Client: My target is a plasmid-related protein, and my binder is a nanobody.

The target sequence is: MRKKDHKMALRYDALQDYCDDPARTGDVQVILYAHYWKGFALAVLDGTTEHPVMDDKGRPYRFRTVEMALAELANISYLSDRIIIDRRMWWP

The starting nanobody is: QLQLVESGGGLVQAGGSLRLSCTASGSTAIMGWFRQGPGKEREFVAVIDLDHGSTYYVDSVKGRFTISRDNAKNTLYLQMNSLKSEDTAVYYCAAAESDFAQFNYWGKGTRVTVSS

This is the structural model for those sequences.
């Protein structure tokens, strides 16, 4: 994992607390980075600041399908109802 | 600015082999090979995740092409075996800086011609 990704990153197990911060205004936006061979890497956008989301091993938190992402993220409050899928790395 | 330089292209007979190289001037997270045949759109060939070493190939090259990296030389390779005329193309090396970026960096390409 790249060094600068760690600097801006959030752990998945801290995402709910991040979203619950009372100083925050507005919902946190979800971005799924689609990689044809790896699935969907999770990031969140807070205003103009983007945070990669990592698992407990420091790797990008991934979902195999968009449906799995929706089901799992439904458990996190204050995420925006609209999800961005970045498909620039999705090629056959 | 990250720079990618391909080499190793040439003329080869069908059934032959060729190894392409791509030297990166800096750190990358994902690298791959694309190709563009005459009158065709650029198409995906192979990709490697440099952190885990996982690879993926377009179906038409599986079993014939192998993507790999020499960490000491900061060089990406594409070993192409059992070459066919449909493999004729300009081959491009591409790189993404992270899992959260697209392929923003491209080499100028190296030409591969497979004669029957």
């Amino acid at each position: 994992m790249r060094k600068k990704d760690h600097k801006m990153a959030l752990r998945y197990d801290a995402l709910q607390d991040y979203c619950d911060d009372p100083a925050r205004t507005g919902d946190v936006q979800v971005i799924l980075y689609a990689h044809y061979w790896k699935g969907f890497a999770l990031a969140v956008l807070d205003g103009t600041t983007e945070h990669p989301v990592m698992d407990d091993k420091g790797r990008p938190y991934r979902f195999r399908t968009v449906e799995m992402a929706l089901a799992e993220l439904a458990n996190i409050s204050y995420l925006s109802d609209r999800i961005i899928i970045d498909r620039r790395m999705w090629w056959p | 600015q990250l720079q990618l330089v391909e080499s190793g292209g040439g003329l080869v007979q069908a059934g032959g082999s060729l190894r392409l190289s791509c030297t990166a001037s800096g750190s990358t997270a994902i690298m791959g090979w694309f190709r563009q045949g005459p009158g065709k759109e650029r198409e995906f060939v192979a990709v490697i995740d440099l952190d885990h070493g996982s690879t993926y190939y377009v179906d038409s090259v599986k079993g014939r092409f192998t993507i790999s990296r020499d960490n000491a030389k900061n060089t990406l390779y594409l070993q192409m075996n059992s070459l066919k005329s449909e493999d004729t193309a300009v081959y491009y090396c591409a790189a993404a800086e992270s899992d959260f970026a697209q392929f923003n960096y491209w080499g100028k390409g190296t030409r591969v011609t497979v004669s029957s």

What is the site like?

Consultant: It spans strands and loops. The target's strands contribute residues such as Tyr33, His35, Lys38, Ala41, Ala43, Pro52 and Met54, while its loops add Trp37, Arg59, Pro60, Arg62, Arg88 and Met89. All structures and binding effects here are computed, not measured. Numbering is sequential along each chain rather than following an antibody scheme, and each mutant is compared with the parent, the best design so far.

Client: What does His52→Gln + Gln102→Trp do to the nanobody?

Consultant: The pair is predicted to be neutral, so the parent stays. Gln52 gives up the histidine's contact with target Arg59, while Trp102 lies against target Arg88 and Met89, as glutamine does. Binder Tyr56 gains a hydrogen bond to target Tyr36. The larger ring at 102 finds no new partners.

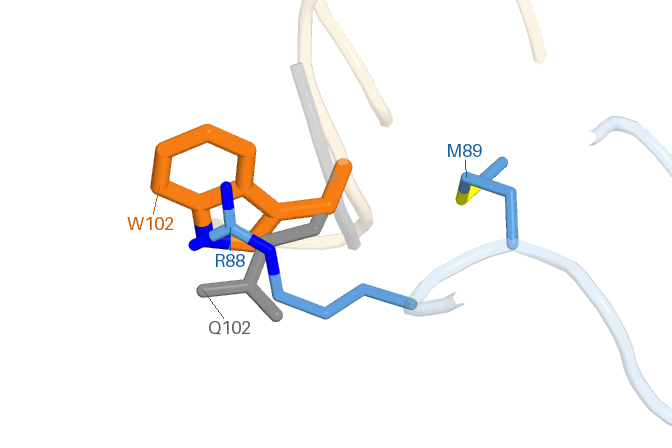
Gln102→Trp is shown beside target Arg88 and Met89, with the old side chain gray, the new one orange and target residues blue. The close-ups each come from a single predicted structure, whose polar contacts are dashed; the text goes by what most predictions agree on, which may be fewer bonds.

Client: And Asp99→Gln + Phe100→Met, in CDR3?

Consultant: That mutant is a poorer predicted binder. In the parent, Asp99 forms salt bridges with target Lys38 and Arg62, and Phe100 sits among target Tyr33, Ala41, Ala43, Pro52, Met54 and Pro60. The mutant cannot be placed reliably. Losing the charge, the ring or both could be responsible.

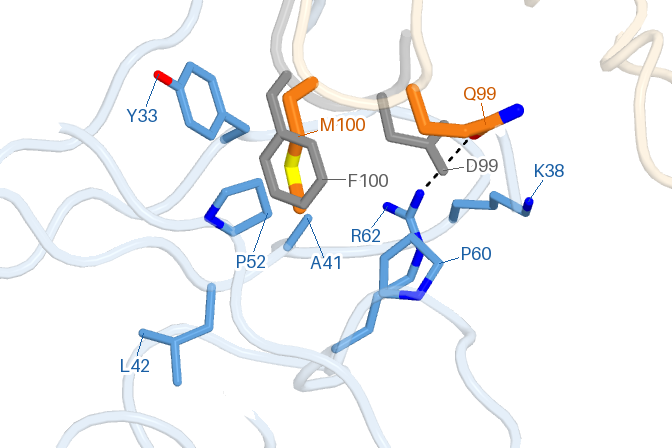
Asp99→Gln + Phe100→Met is shown with target Tyr33, Lys38, Pro52, Pro60 and Arg62.

Client: How about Ala101→Val + Gln102→Asp?

Consultant: It underperforms badly in silico and has no dependable bound structure. The parent's Ala101 only grazes target Met89, while its Gln102 rests on target Arg88 and Met89. Branching at 101 or a shorter, charged residue at 102 might disturb the loop, but their effects cannot be separated.

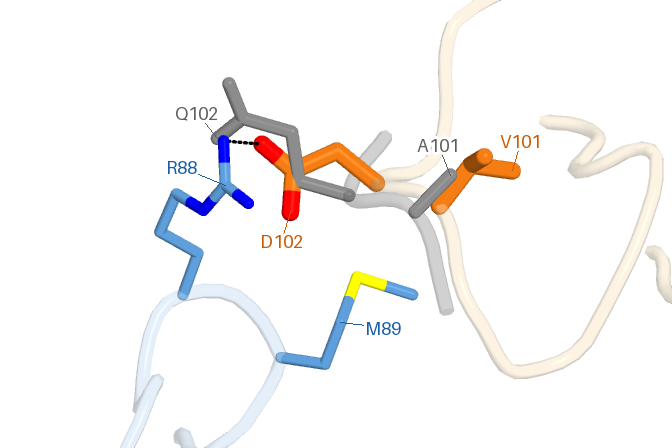
Ala101→Val + Gln102→Asp appears beside target Arg88 and Met89.

Client: What about His52→Asp + Thr55→Met, in CDR2?

Consultant: This mutant outperforms the parent in silico, and both mutations carry forward. Position 52 trades packing against target Arg59 for a salt bridge with target Lys38, which loses its bridge to binder Asp99. Binder Asp51 also pairs with target Arg2, and binder Ser54 hydrogen-bonds to target Trp37. Neither residue at 55 keeps hold of the target, so the acid beside a basic patch is the likelier contributor.

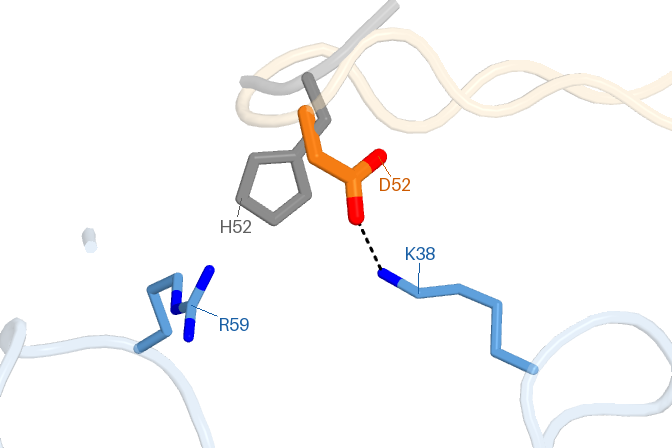
His52→Asp is shown with target Lys38 and Arg59.

Client: What comes of Ala101→Asp + Gln102→Ser?

Consultant: It is a better predicted binder and becomes the parent. Where Gln102 leans only on target Arg88, Ser102 hydrogen-bonds to it and contacts both it and target Met89. Asp101 merely brushes target Tyr33, Arg88 and Met89, though its charge may suit the nearby arginine. Either mutation could supply the gain.

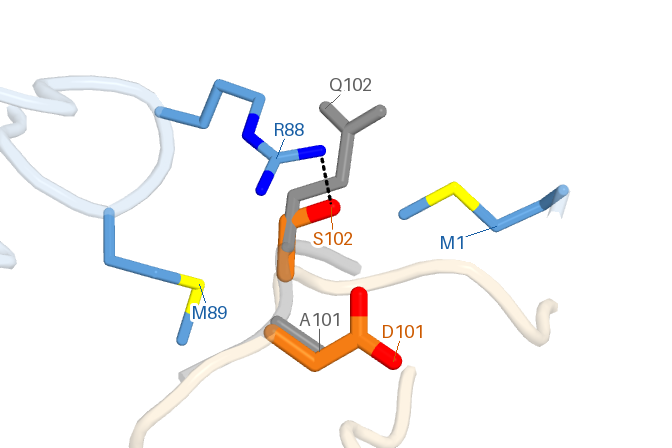
Ala101→Asp + Gln102→Ser is drawn with target Met1, Arg88 and Met89.

Client: How does Asp99→Glu fare?

Consultant: It is predicted to be harmful. Glu99 keeps the backbone hydrogen bond to target His35 and the salt bridge with target Arg62, and even reaches target Lys38. However, it loses aspartate's packing against target His35 and Pro60. The shorter acid's close fit seems to matter more than another charge pair.

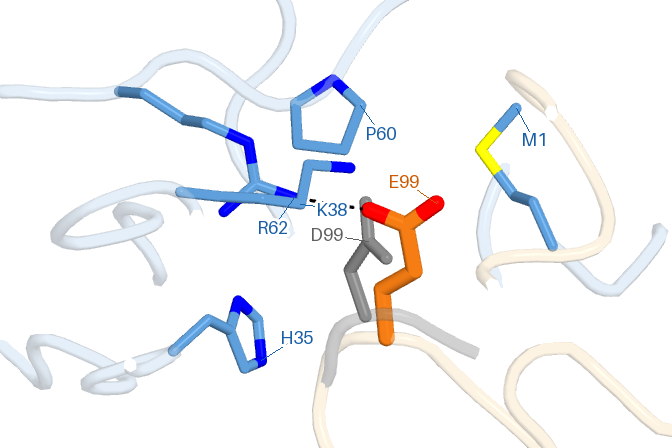
Asp99→Glu is shown among target His35, Lys38, Pro60 and Arg62.

Client: And Phe100→Val?

Consultant: That is predicted to destabilize the complex severely, and no credible placement emerges. Phe100 occupies the largely nonpolar pocket around target Tyr33, Ala41 and Pro52. Valine is hydrophobic too, but probably far too short to span that space.

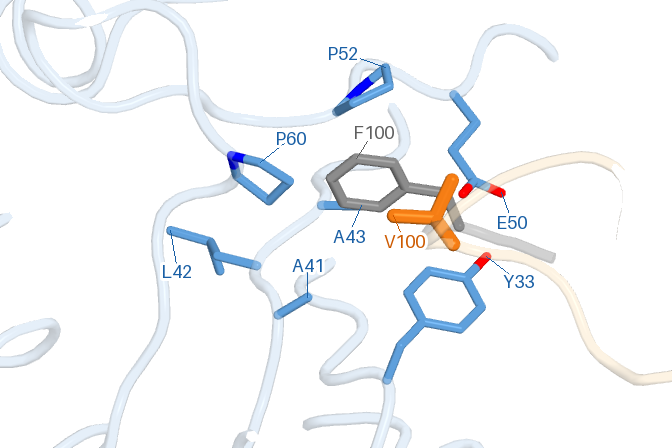
Phe100→Val appears with target Tyr33, Ala41, Ala43, Pro52 and Pro60.

Client: What does Ser54→Lys do?

Consultant: The mutant underperforms in silico. Serine's hydrogen bond to target Trp37 disappears, and lysine finds no lasting partner. A long, positive side chain may also be unwelcome near target Lys38.

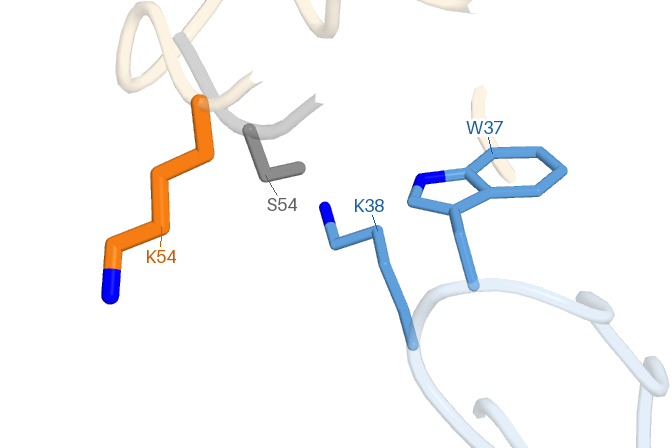
Ser54→Lys is shown beside target Trp37 and Lys38.

Client: What about Ser102→Met + Phe103→Leu?

Consultant: Together they are predicted to be deleterious. Met102 still touches target Arg88, but lacks serine's hydrogen bond to it and the contact with target Met89. Leu103 retains phenylalanine's partners, target Met89 and Trp91. The contacts point toward 102, although losing the ring at 103 could also matter.

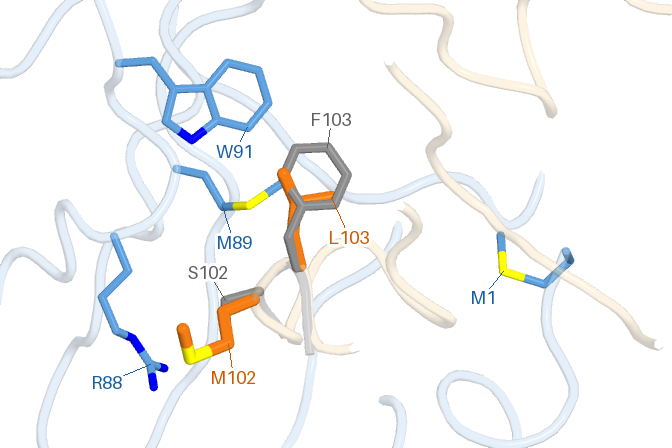
Ser102→Met + Phe103→Leu is drawn with target Arg88, Met89 and Trp91.

Client: And Ser102→Asp alone?

Consultant: It makes a poorer predicted binder. Asp102 rests against target Arg88 without forming a salt bridge, and both the hydrogen bond and the contact with target Met89 are lost. A new bridge from binder Glu97 to target Lys4 apparently does not compensate. An acid beside an arginine need not pair with it.

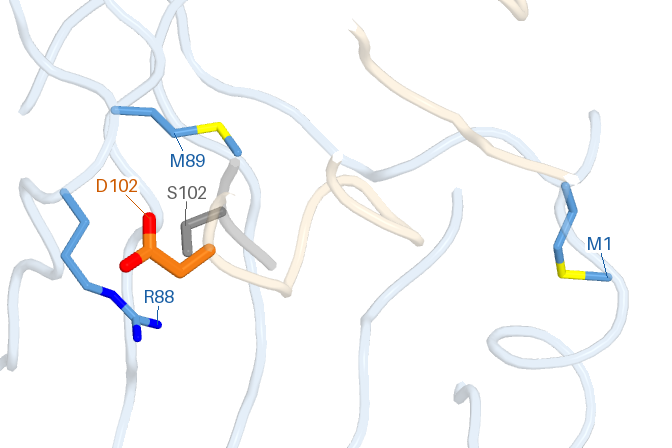
Ser102→Asp is shown with target Met1, Arg88 and Met89.

Client: What happens with Asp49→Tyr?

Consultant: It is predicted to stabilize the complex, and it joins the parent. The aspartate's salt bridge with target Lys38 gives way to packing against target His35 and Lys38, plus a hydrogen bond to that histidine. Since binder Asp52 already pairs with the lysine, a ring bearing a hydroxyl may offer more than another acid. Neighbors adjust too: binder Ser54 switches its hydrogen bond to target Lys38, and target Trp37 exchanges binder Ile30 and Val47 for binder Phe44.

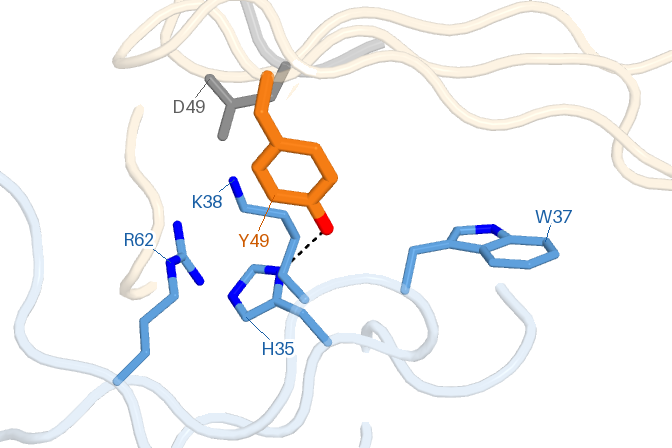
Asp49→Tyr appears among target His35, Trp37, Lys38 and Arg62.

Client: How about Asp101→Ser + Phe103→Arg?

Consultant: This is a much poorer predicted binder, with no trustworthy bound arrangement. In the current parent, Asp101 forms a salt bridge with target Arg88, and Phe103 lies on target Met89. Removing an acid and adding a positive charge near that arginine plausibly clashes with the site, though neither mutation can be singled out.

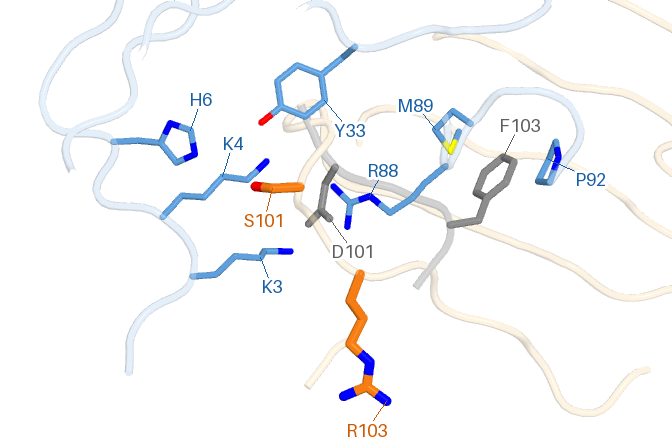
Asp101→Ser + Phe103→Arg is overlaid on the parent's pose, near target Tyr33, Arg88 and Met89.

Client: And Tyr49→His + Asp99→Gln?

Consultant: The combination is predicted to be harmful. His49 still contacts target His35 and Lys38 but lacks tyrosine's hydrogen bond. Gln99 preserves the backbone bond to target His35, while the salt bridge with target Arg62 becomes a hydrogen bond. Either change in polar pairing could explain the decline.

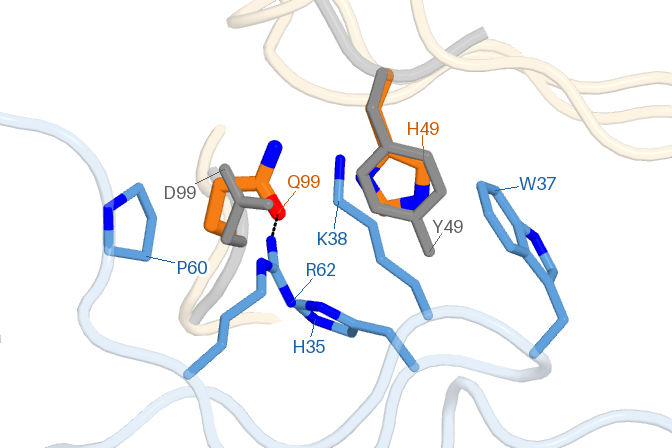
Tyr49→His + Asp99→Gln is shown with target His35, Lys38, Pro60 and Arg62.

Client: What does Phe100→Leu give?

Consultant: It underperforms the parent in silico. Leucine keeps target Tyr33, Ala43 and Pro52 and picks up target Glu50, but no longer reaches target Ala41, Leu42, Met54 or Pro60. Its backbone hydrogen bond moves from target Lys4 to Arg88, and binder Asp101 loses its salt bridge. The pocket appears only partly filled.

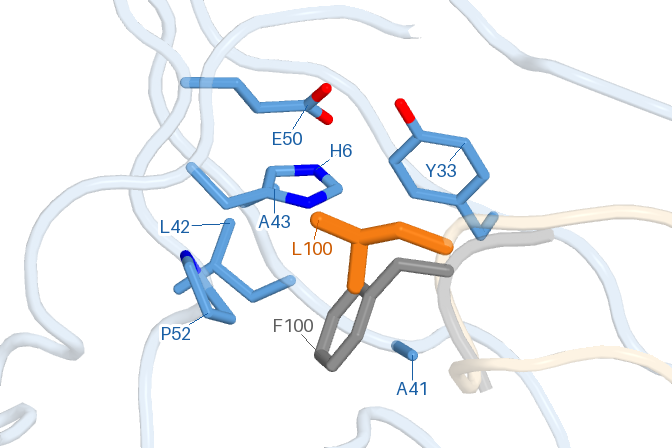
Phe100→Leu is drawn among target Tyr33, Ala41, Leu42, Ala43, Glu50 and Pro52.

Client: What about Met55→Thr?

Consultant: Restoring threonine is predicted to be harmless, with no gain either, so the parent keeps Met55. Neither side chain consistently touches the target. This supports Asp52 as the useful half of the earlier pair.

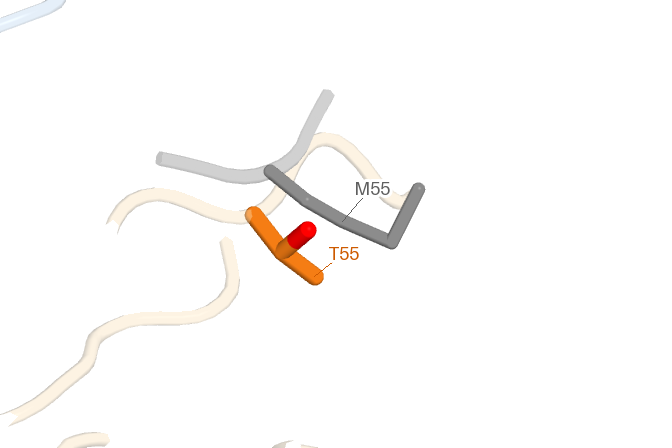
Met55→Thr is shown with no target residue near enough to draw.

Client: And Asp101→Val?

Consultant: That is predicted to destabilize the complex. The salt bridge with target Arg88 goes, and valine only skims target Tyr33 and Met89. Binder Ser102 also slips off that methionine, so little seems to replace the lost charge pair.

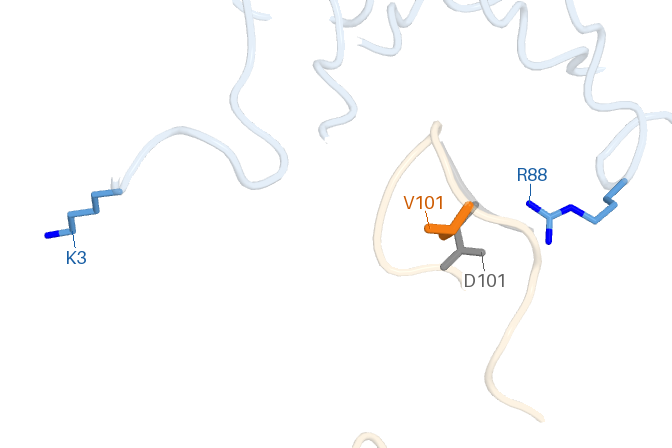
Asp101→Val appears beside target Lys3 and Arg88.

Client: How does Ser54→Tyr + Phe100→Leu fare?

Consultant: It is predicted to be strongly deleterious, and its position on the target is uncertain. Leu100 alone costs less, which suggests that Tyr54 adds to the damage. A bulky ring may not fit where serine hydrogen-bonds to target Lys38.

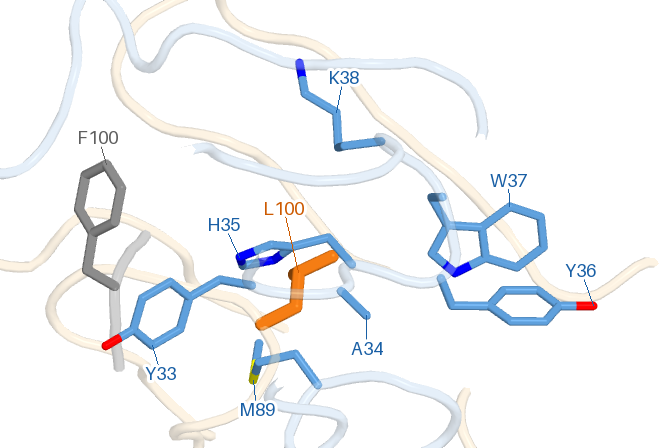
Phe100→Leu is overlaid on the parent's pose, with target Tyr33, His35, Trp37 and Lys38.

Client: And Ser54→Tyr + Ser102→Asp?

Consultant: This mutant underperforms by a wide margin in silico and cannot be positioned with confidence. The parent's Ser54 bonds to target Lys38, and its Ser102 nestles against target Arg88 and Met89. Asp102 is unfavorable in an earlier parent, and Tyr54 never appears alone, so the blame may be shared.

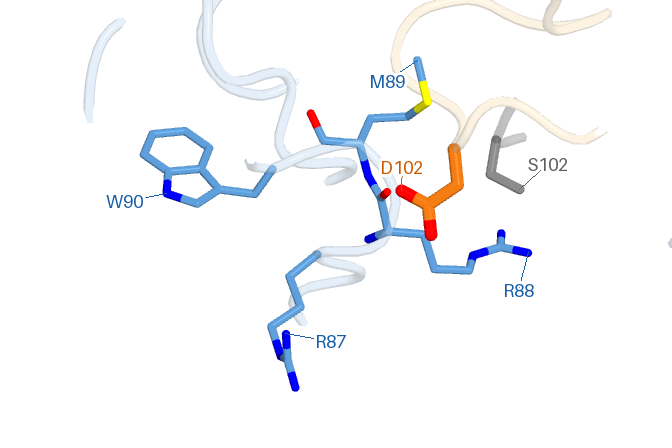
Ser102→Asp is overlaid on the parent's pose, beside target Arg87, Arg88, Met89 and Trp90.

Client: What does Asp101→Trp do?

Consultant: It yields a far poorer predicted binder. Tryptophan gives up the bridge to target Arg88, instead contacting target Asp5, Tyr33 and Pro52 and hydrogen-bonding to target Glu50. The nanobody shifts, so its Asp99 loses the bridge to target Arg62, its Tyr49 stops packing against target His35, and its Phe44 leaves target Trp37. The new local contacts seem to come at the expense of the wider interface.

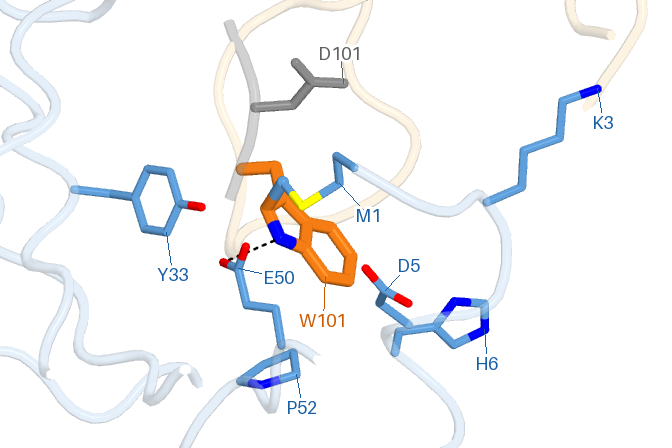
Asp101→Trp is shown with target Asp5, Tyr33, Glu50 and Pro52.

Client: Which design ranks highest overall?

Consultant: The one carrying Asp49→Tyr + His52→Asp + Thr55→Met + Ala101→Asp + Gln102→Ser. It is a far better predicted binder than the start, and its interface is modelled with confidence.

Its sequence is: QLQLVESGGGLVQAGGSLRLSCTASGSTAIMGWFRQGPGKEREFVAVIYLDDGSMYYVDSVKGRFTISRDNAKNTLYLQMNSLKSEDTAVYYCAAAESDFDSFNYWGKGTRVTVSS

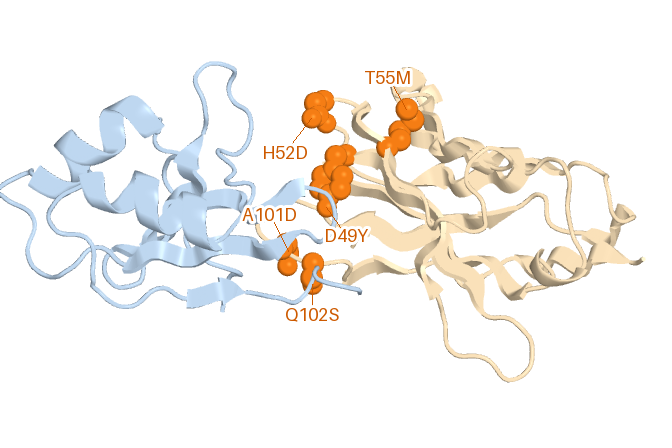
The whole final complex is shown with the target pale blue, the binder pale orange and side chains that differ from the start as orange spheres.

Client: So what does this target want from a binder?

Consultant: The predictions favor an aromatic anchor with well-placed acids around it. Binder Phe100 fills the pocket around target Tyr33, Ala41 and Pro52. Flanking it, binder Asp99 pairs with target Arg62 and binder Asp101 with target Arg88, while binder Asp52 meets target Lys38. At binder position 49, tyrosine is preferred to an acid, offering both packing and a hydrogen bond to target His35. Small, polar serines suit binder positions 54 and 102, and position 55 takes methionine or threonine alike. Binder Phe103 against target Met89 looks worth keeping, although that evidence comes only from paired mutations.

The predictions disfavor smaller aliphatic residues at binder position 100, a longer acid at 99, valine or tryptophan at 101, aspartate at 102, and lysine or probably tyrosine at 54. Although the site is rich in basic residues, negative charge is expected to help only where the side chain also fits.